Biochemist: The target is a helix-turn-helix domain-containing protein from Terrisporobacter: MKNNLKALRSKFDFTQQDIADYIGISKTTYQYKEAGEKQFKVNEAKKISELFNMTIDDIFFGEQVIFK

The starting binder is a nanobody, numbered sequentially along its chain: QVKLEESGGGLVQAGGSLRLSCAASERSSSILRMAWFRQAPGAEREFVAVILWPGGSTYYADSVKGRFTISRDNAKVTVYLQMNNLKREDTAVYFCAVQTRAGSYSDPEDYPYWGQGTQVTVSS

The predicted pose of the binder on its target:
Amino acid sequence: MKNNLKALRSKFDFTQQDIADYIGISKTTYQYKEAGEKQFKVNEAKKISELFNMTIDDIFFGEQVIFK
Amino acid sequence: QVKLEESGGGLVQAGGSLRLSCAASERSSSILRMAWFRQAPGAEREFVAVILWPGGSTYYADSVKGRFTISRDNAKVTVYLQMNNLKREDTAVYFCAVQTRAGSYSDPEDYPYWGQGTQVTVSS
């Protein structure tokens, strides 16, 4: 699953560890999920949606963006 | 929703130190970042320092790097600003601010919650 998390994380100055801590998973697990190698659980996706104030569609299924 | 109370301001000689505190209400549960801004007379509020609550990452304005340190006490939901080697240009009202959703860490418009401010005056 391709997603916009890398771009969003960079835009708002979060590290992978920061997002992992926010949603309650290990950094390693987050890295796999951000890369699309594993899927986020529903509760994790909801927390990410709340963090960025964006819909799940826009974060996880929307057009890929490049920041900077 | 988040109430903030700053303390620790005062009058200090140039080269001296002060420690500011900002306590958030215990009913606040959604803190993402806590930051310090300052406003000198006739100026706009400017970013000083920020701490990201979940992981503790910190960022500083260039003008205070090496002199100011932001820290936190998770149990008290309190942020501190240790200000060393104070200069006359550090004279300002210092404000604590809270961000609960992702935004720019240094843009005051991205902080919905603000304390009332505490005066810091650095004399020569």

Structural biologist: The structures and binding changes here are all computed, not measured.

Biochemist: Is R33W, in the binder's CDR1, an upgrade?

Structural biologist: No, a predicted downgrade. The swap trades a flexible, positive side chain for a bulky aromatic one. Neither version can be placed reliably on the target, so contacts can't explain the drop.

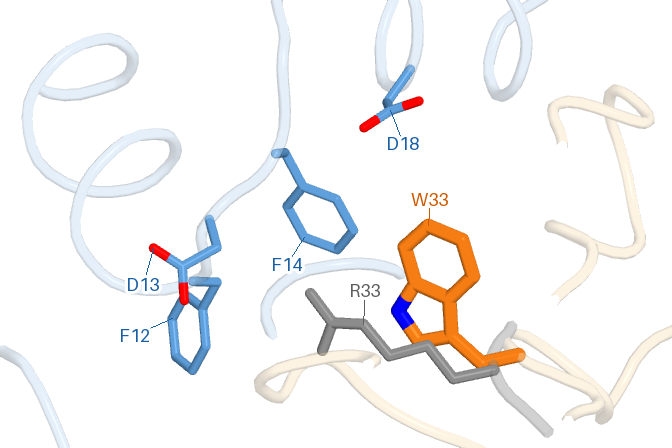
R33W near target Phe12, Asp13, Phe14 and Asp18, with the old side chain gray, the new one orange and target residues blue. Dashes in these pictures mark polar contacts in a single prediction; only those that persist from model to model count as bonds in the text.

Biochemist: Would L52R, in CDR2, hurt how this binder sticks to the target?

Structural biologist: Yes, it's predicted to hurt. It puts a charge in place of a hydrophobic side chain, but the docking is uncertain before and after, so the cause is unclear.

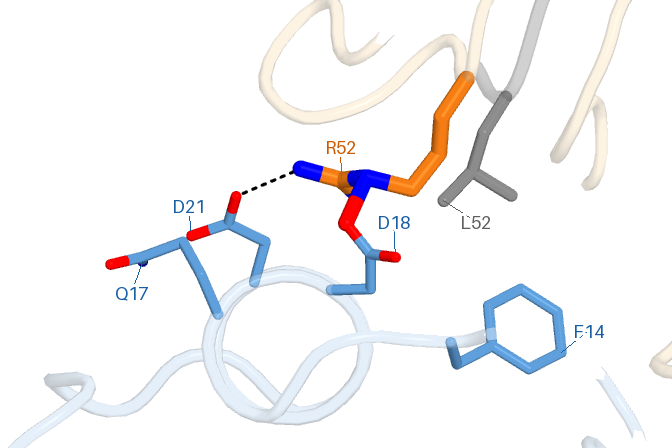
L52R with target Phe14, Gln17, Asp18 and Asp21.

Biochemist: Should I prioritize L32M, in CDR1, when choosing which binders to make?

Structural biologist: No, deprioritize it; predicted binding falls. Methionine is still hydrophobic, though longer and more flexible, and the complex remains too uncertain to interpret.

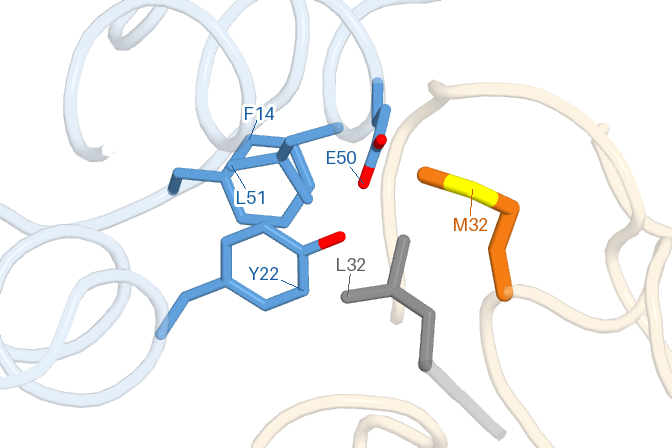
L32M with target Phe14, Tyr22, Glu50 and Leu51.

Biochemist: Is R33K an upgrade?

Structural biologist: No, it's modelled as a downgrade. There are still no dependable contacts to read, but keeping the positive charge is apparently not enough to replace arginine.

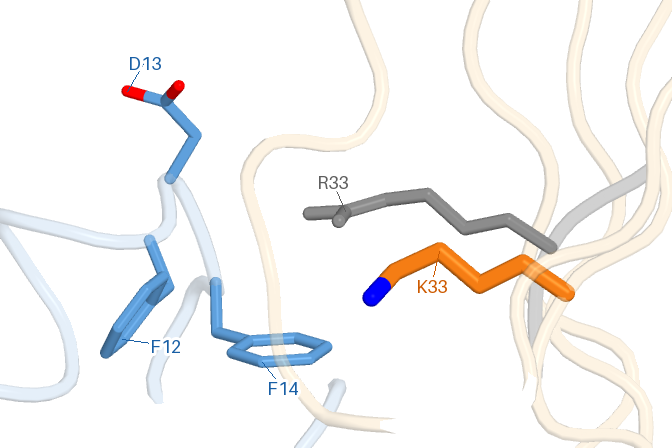
R33K with target Phe12, Asp13 and Phe14.

Biochemist: Would L32V hurt binding?

Structural biologist: No, it should help, according to the prediction. The binder now settles into a defined position, with Val32 against the target's Phe14, in a loop, and Leu51, in a helix. A short, branched side chain may fit this hydrophobic patch better than the longer leucine or methionine. This mutant becomes the reference, the design we build on and compare against.

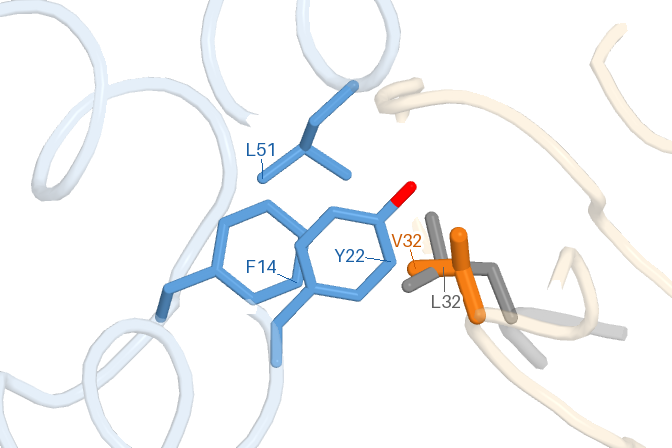
L32V with target Phe14, Tyr22 and Leu51.

Biochemist: Should I prioritize Y105R, in CDR3?

Structural biologist: Yes, prioritize it; computed binding rises. Both tyrosine and arginine lie against the target's Asp13, and the binder's Arg33 gains a hydrogen bond to that residue's backbone. The new bond may contribute, and arginine plausibly suits an acidic neighbor. The reference now carries L32V and Y105R.

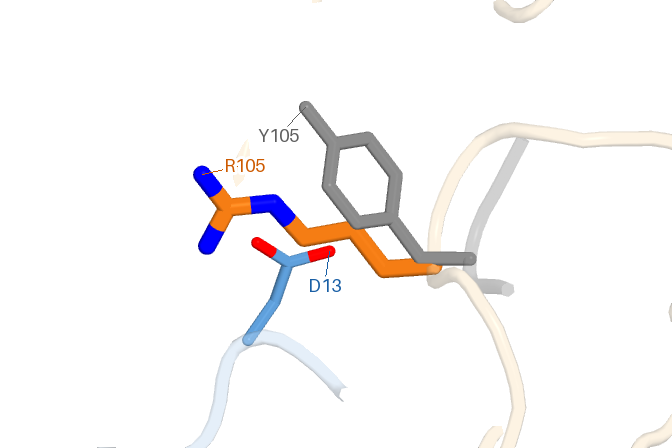
Y105R with target Asp13.

Biochemist: Is R33N an upgrade?

Structural biologist: No, a predicted downgrade. Arg33 hydrogen-bonds to the backbone of target Phe12 and Asp13 and rests on Phe14, whereas asparagine keeps no lasting contact, probably because it is too short. The binder's Val32 also loses Phe14. Arg105 picks up a hydrogen bond to the Asp13 backbone, but that doesn't seem to compensate.

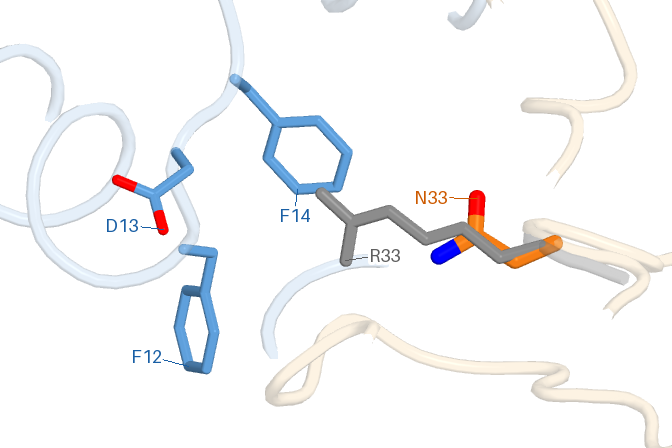
R33N with target Phe12, Asp13 and Phe14.

Biochemist: Would S57Q, in CDR2, hurt binding?

Structural biologist: Yes, it's expected to hurt. Ser57 hydrogen-bonds to Asp18 on a target helix, while glutamine only grazes that residue. Losing the bond with nothing in return is the likely cost.

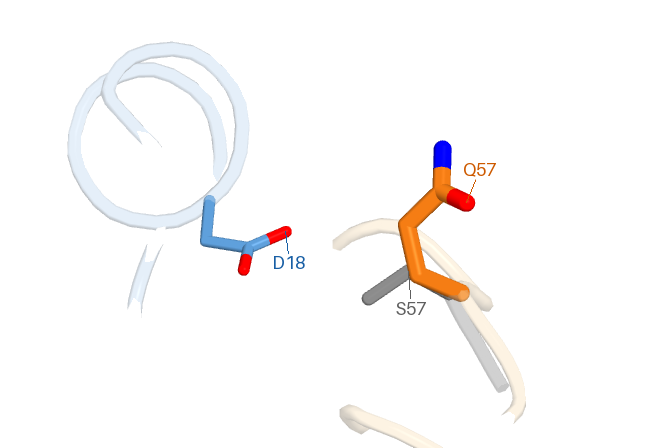
S57Q with target Asp18.

Biochemist: Should I prioritize R33L?

Structural biologist: No, deprioritize it; modelled binding falls. Leucine can't make arginine's hydrogen bonds to the target backbone, and it only brushes Phe14. Again the binder's Val32 loses Phe14 while Arg105 bonds to the Asp13 backbone. With tryptophan, lysine and asparagine also faring worse, I infer that this position needs arginine's combination of reach and a broad hydrogen-bonding tip.

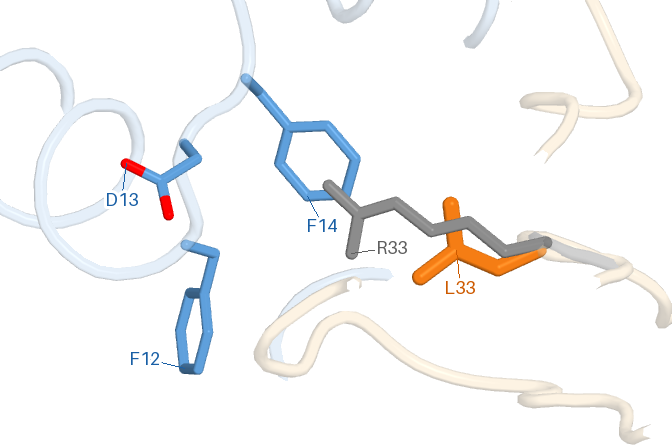
R33L with target Phe12, Asp13 and Phe14.

Biochemist: Is S30Y, in CDR1, an upgrade?

Structural biologist: No, more of a sidegrade in the prediction. Neither serine nor tyrosine touches the target consistently, so the ring seems to add nothing. The reference keeps Ser30.

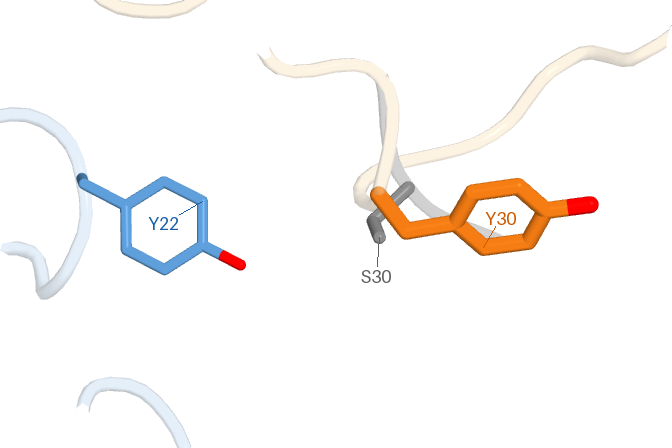
S30Y with target Tyr22.

Biochemist: Would S30I hurt binding?

Structural biologist: No, likely no real effect on computed binding. Isoleucine finds no stable partner either, which suggests that position 30 lies outside the working interface.

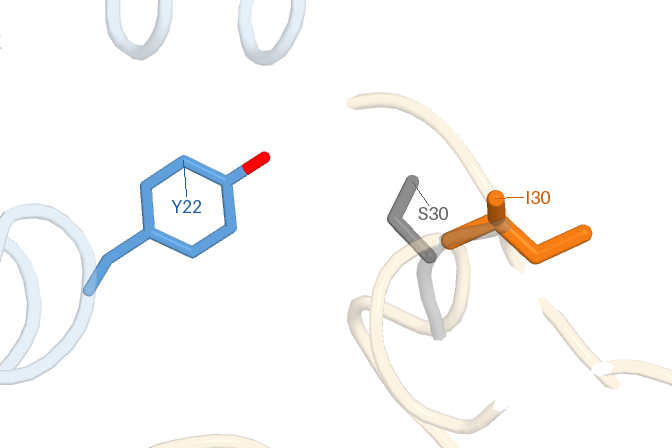
S30I with target Tyr22.

Biochemist: Should I prioritize A102Q, in CDR3?

Structural biologist: No, deprioritize it; predicted binding falls sharply. Ala102 nestles among target Phe12, Phe14, Leu51 and Phe52, and its backbone hydrogen-bonds to that of Leu51. With glutamine, the binder no longer has a reliable placement. This hydrophobic pocket probably has no room for the larger side chain.

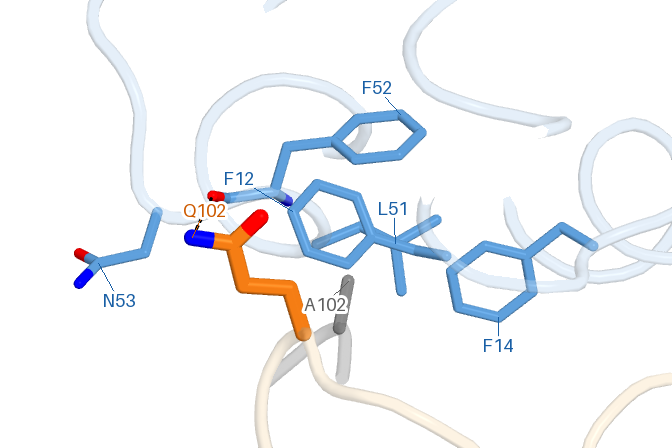
A102Q with target Phe12, Phe14, Leu51, Phe52 and Asn53.

Biochemist: Is R105K an upgrade?

Structural biologist: No, a computed downgrade. Lysine stays against target Asp13 and even forms a salt bridge that arginine lacks in the reference. The contacts don't explain this result, and an added salt bridge is no guarantee of a better design.

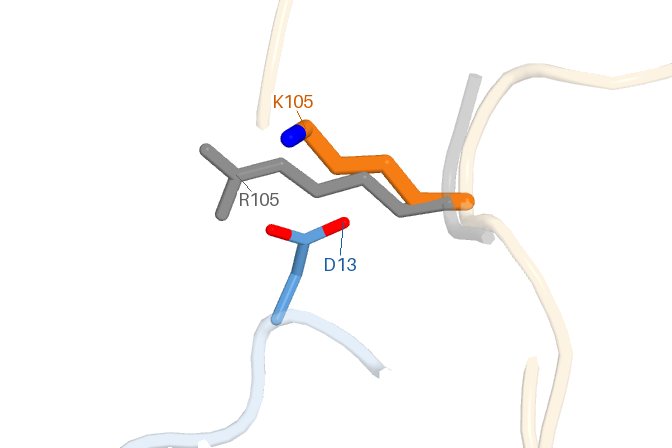
R105K with target Asp13.

Biochemist: Would R101F, in CDR3, hurt binding?

Structural biologist: No, the prediction shows no real effect. Phenylalanine leans on the target's loop residue Asn53 just as arginine does, so the charge seems dispensable here. The reference keeps Arg101.

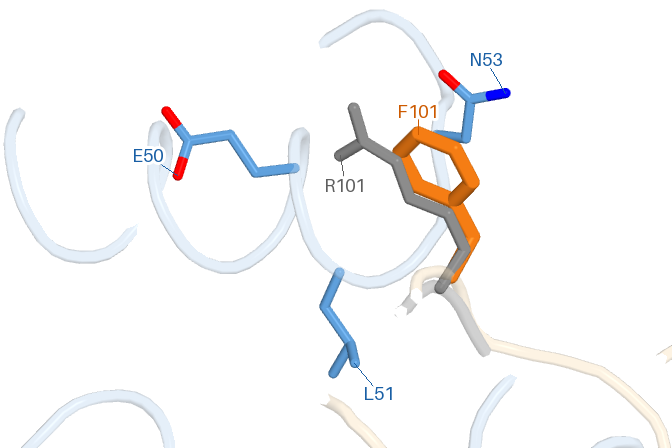
R101F with target Glu50, Leu51 and Asn53.

Biochemist: Should I prioritize G55S, in CDR2?

Structural biologist: No particular reason; predicted binding is about the same. Glycine only skims target Asp21, while serine sits against Asp18 and Asp21 and hydrogen-bonds to Asp18. Why that brings no gain isn't evident from the contacts. Gly55 stays.

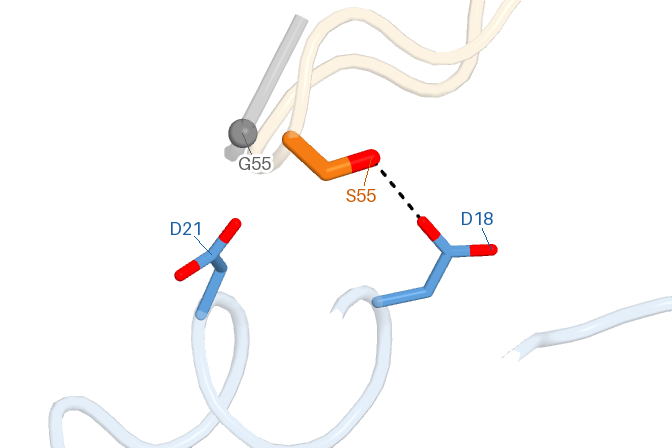
G55S with target Asp18 and Asp21.

Biochemist: Is S57R an upgrade?

Structural biologist: Yes, a predicted upgrade. In place of serine's hydrogen bond, arginine lies against target Asp18, forms a salt bridge with it and reaches the Asp13 backbone with a hydrogen bond. The binder's Arg33 gives up its own bond to that backbone. Since neutral glutamine fared worse, charge and reach together probably explain the gain. S57R joins the reference.

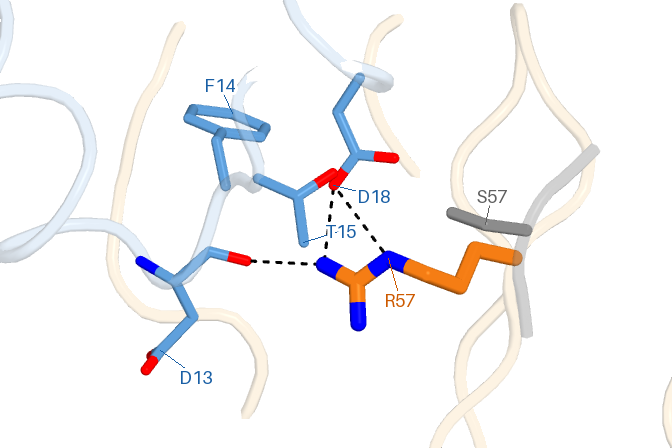
S57R with target Asp13, Phe14, Thr15 and Asp18.

Biochemist: Would P54A, in CDR2, hurt binding?

Structural biologist: No, it's actually predicted to help. Proline touches Asp21 and Tyr22 on the target's helix, and alanine keeps only Asp21, so the contacts don't account for the improvement. Removing proline's rigid ring might let the loop sit more comfortably, but that is a guess. P54A is carried forward too.

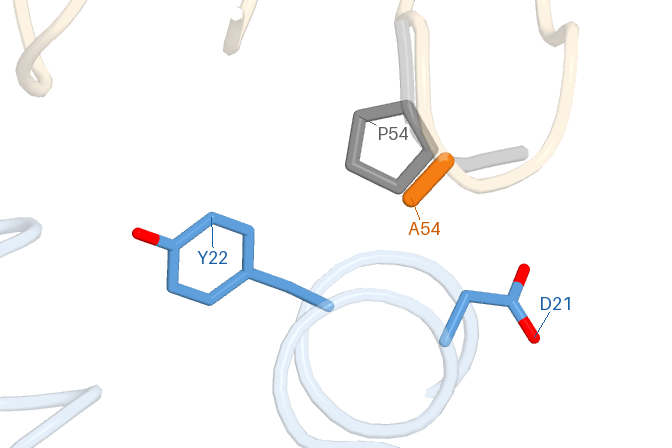
P54A with target Asp21 and Tyr22.

Biochemist: Should I prioritize A102L?

Structural biologist: No, deprioritize it; modelled binding drops steeply. Alanine's fit among target Phe12, Phe14, Leu51 and Phe52, with its backbone bond to Leu51, gives way to an uncertain complex. Hydrophobic leucine and polar glutamine both do this, which points to size as the problem.

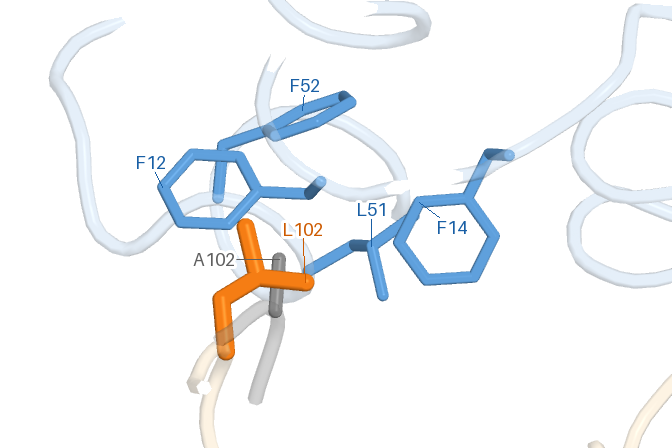
A102L with target Phe12, Phe14, Leu51 and Phe52.

Biochemist: Which design comes out best overall?

Structural biologist: The one carrying L32V, P54A, S57R and Y105R. It is predicted to bind far better than the start, and its interface is modelled with confidence. Its sequence is: QVKLEESGGGLVQAGGSLRLSCAASERSSSIVRMAWFRQAPGAEREFVAVILWAGGRTYYADSVKGRFTISRDNAKVTVYLQMNNLKREDTAVYFCAVQTRAGSRSDPEDYPYWGQGTQVTVSS

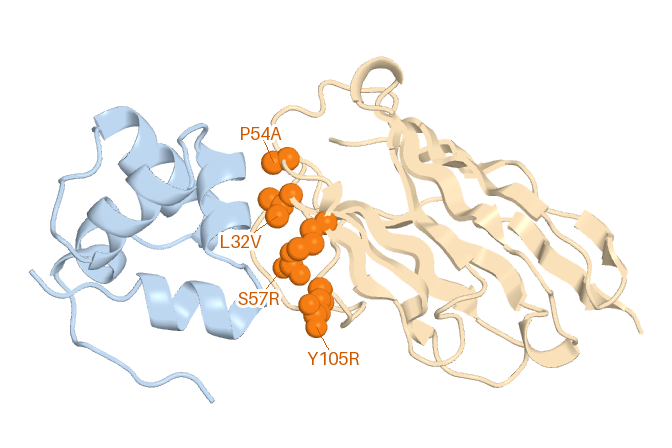
The whole final complex, with the target pale blue, the binder pale orange and side chains that differ from the start as orange spheres.

Biochemist: So what does this target want from a binder?

Structural biologist: The predictions favor compact hydrophobic side chains against its patch of Phe12, Phe14, Leu51 and Phe52. The binder's Ala102 sits in the middle, bonded backbone to backbone with Leu51, while Val32 covers Phe14 and Leu51. The binder's Leu52 lies against target Phe14 and Asp18, and alanine is preferred to proline at 54, beside target Asp21.

Around that patch, they favor arginine at binder positions 33, 57 and 105. In the best design, Arg33 rests on target Phe14 and bonds to the Phe12 backbone, Arg57 pairs with Asp18 and bonds to the Asp13 backbone, and Arg105 now forms a salt bridge with Asp13. The binder's Arg101 hydrogen-bonds to target Asn53 and the Glu50 backbone, though phenylalanine did about as well there earlier, and the swaps at 30 and 55 make little difference.

Above all, the predictions argue against a larger side chain at 102. They also disfavor longer ones at 32, arginine at 52, glutamine at 57, and treating lysine as a stand-in for arginine at 33 or 105.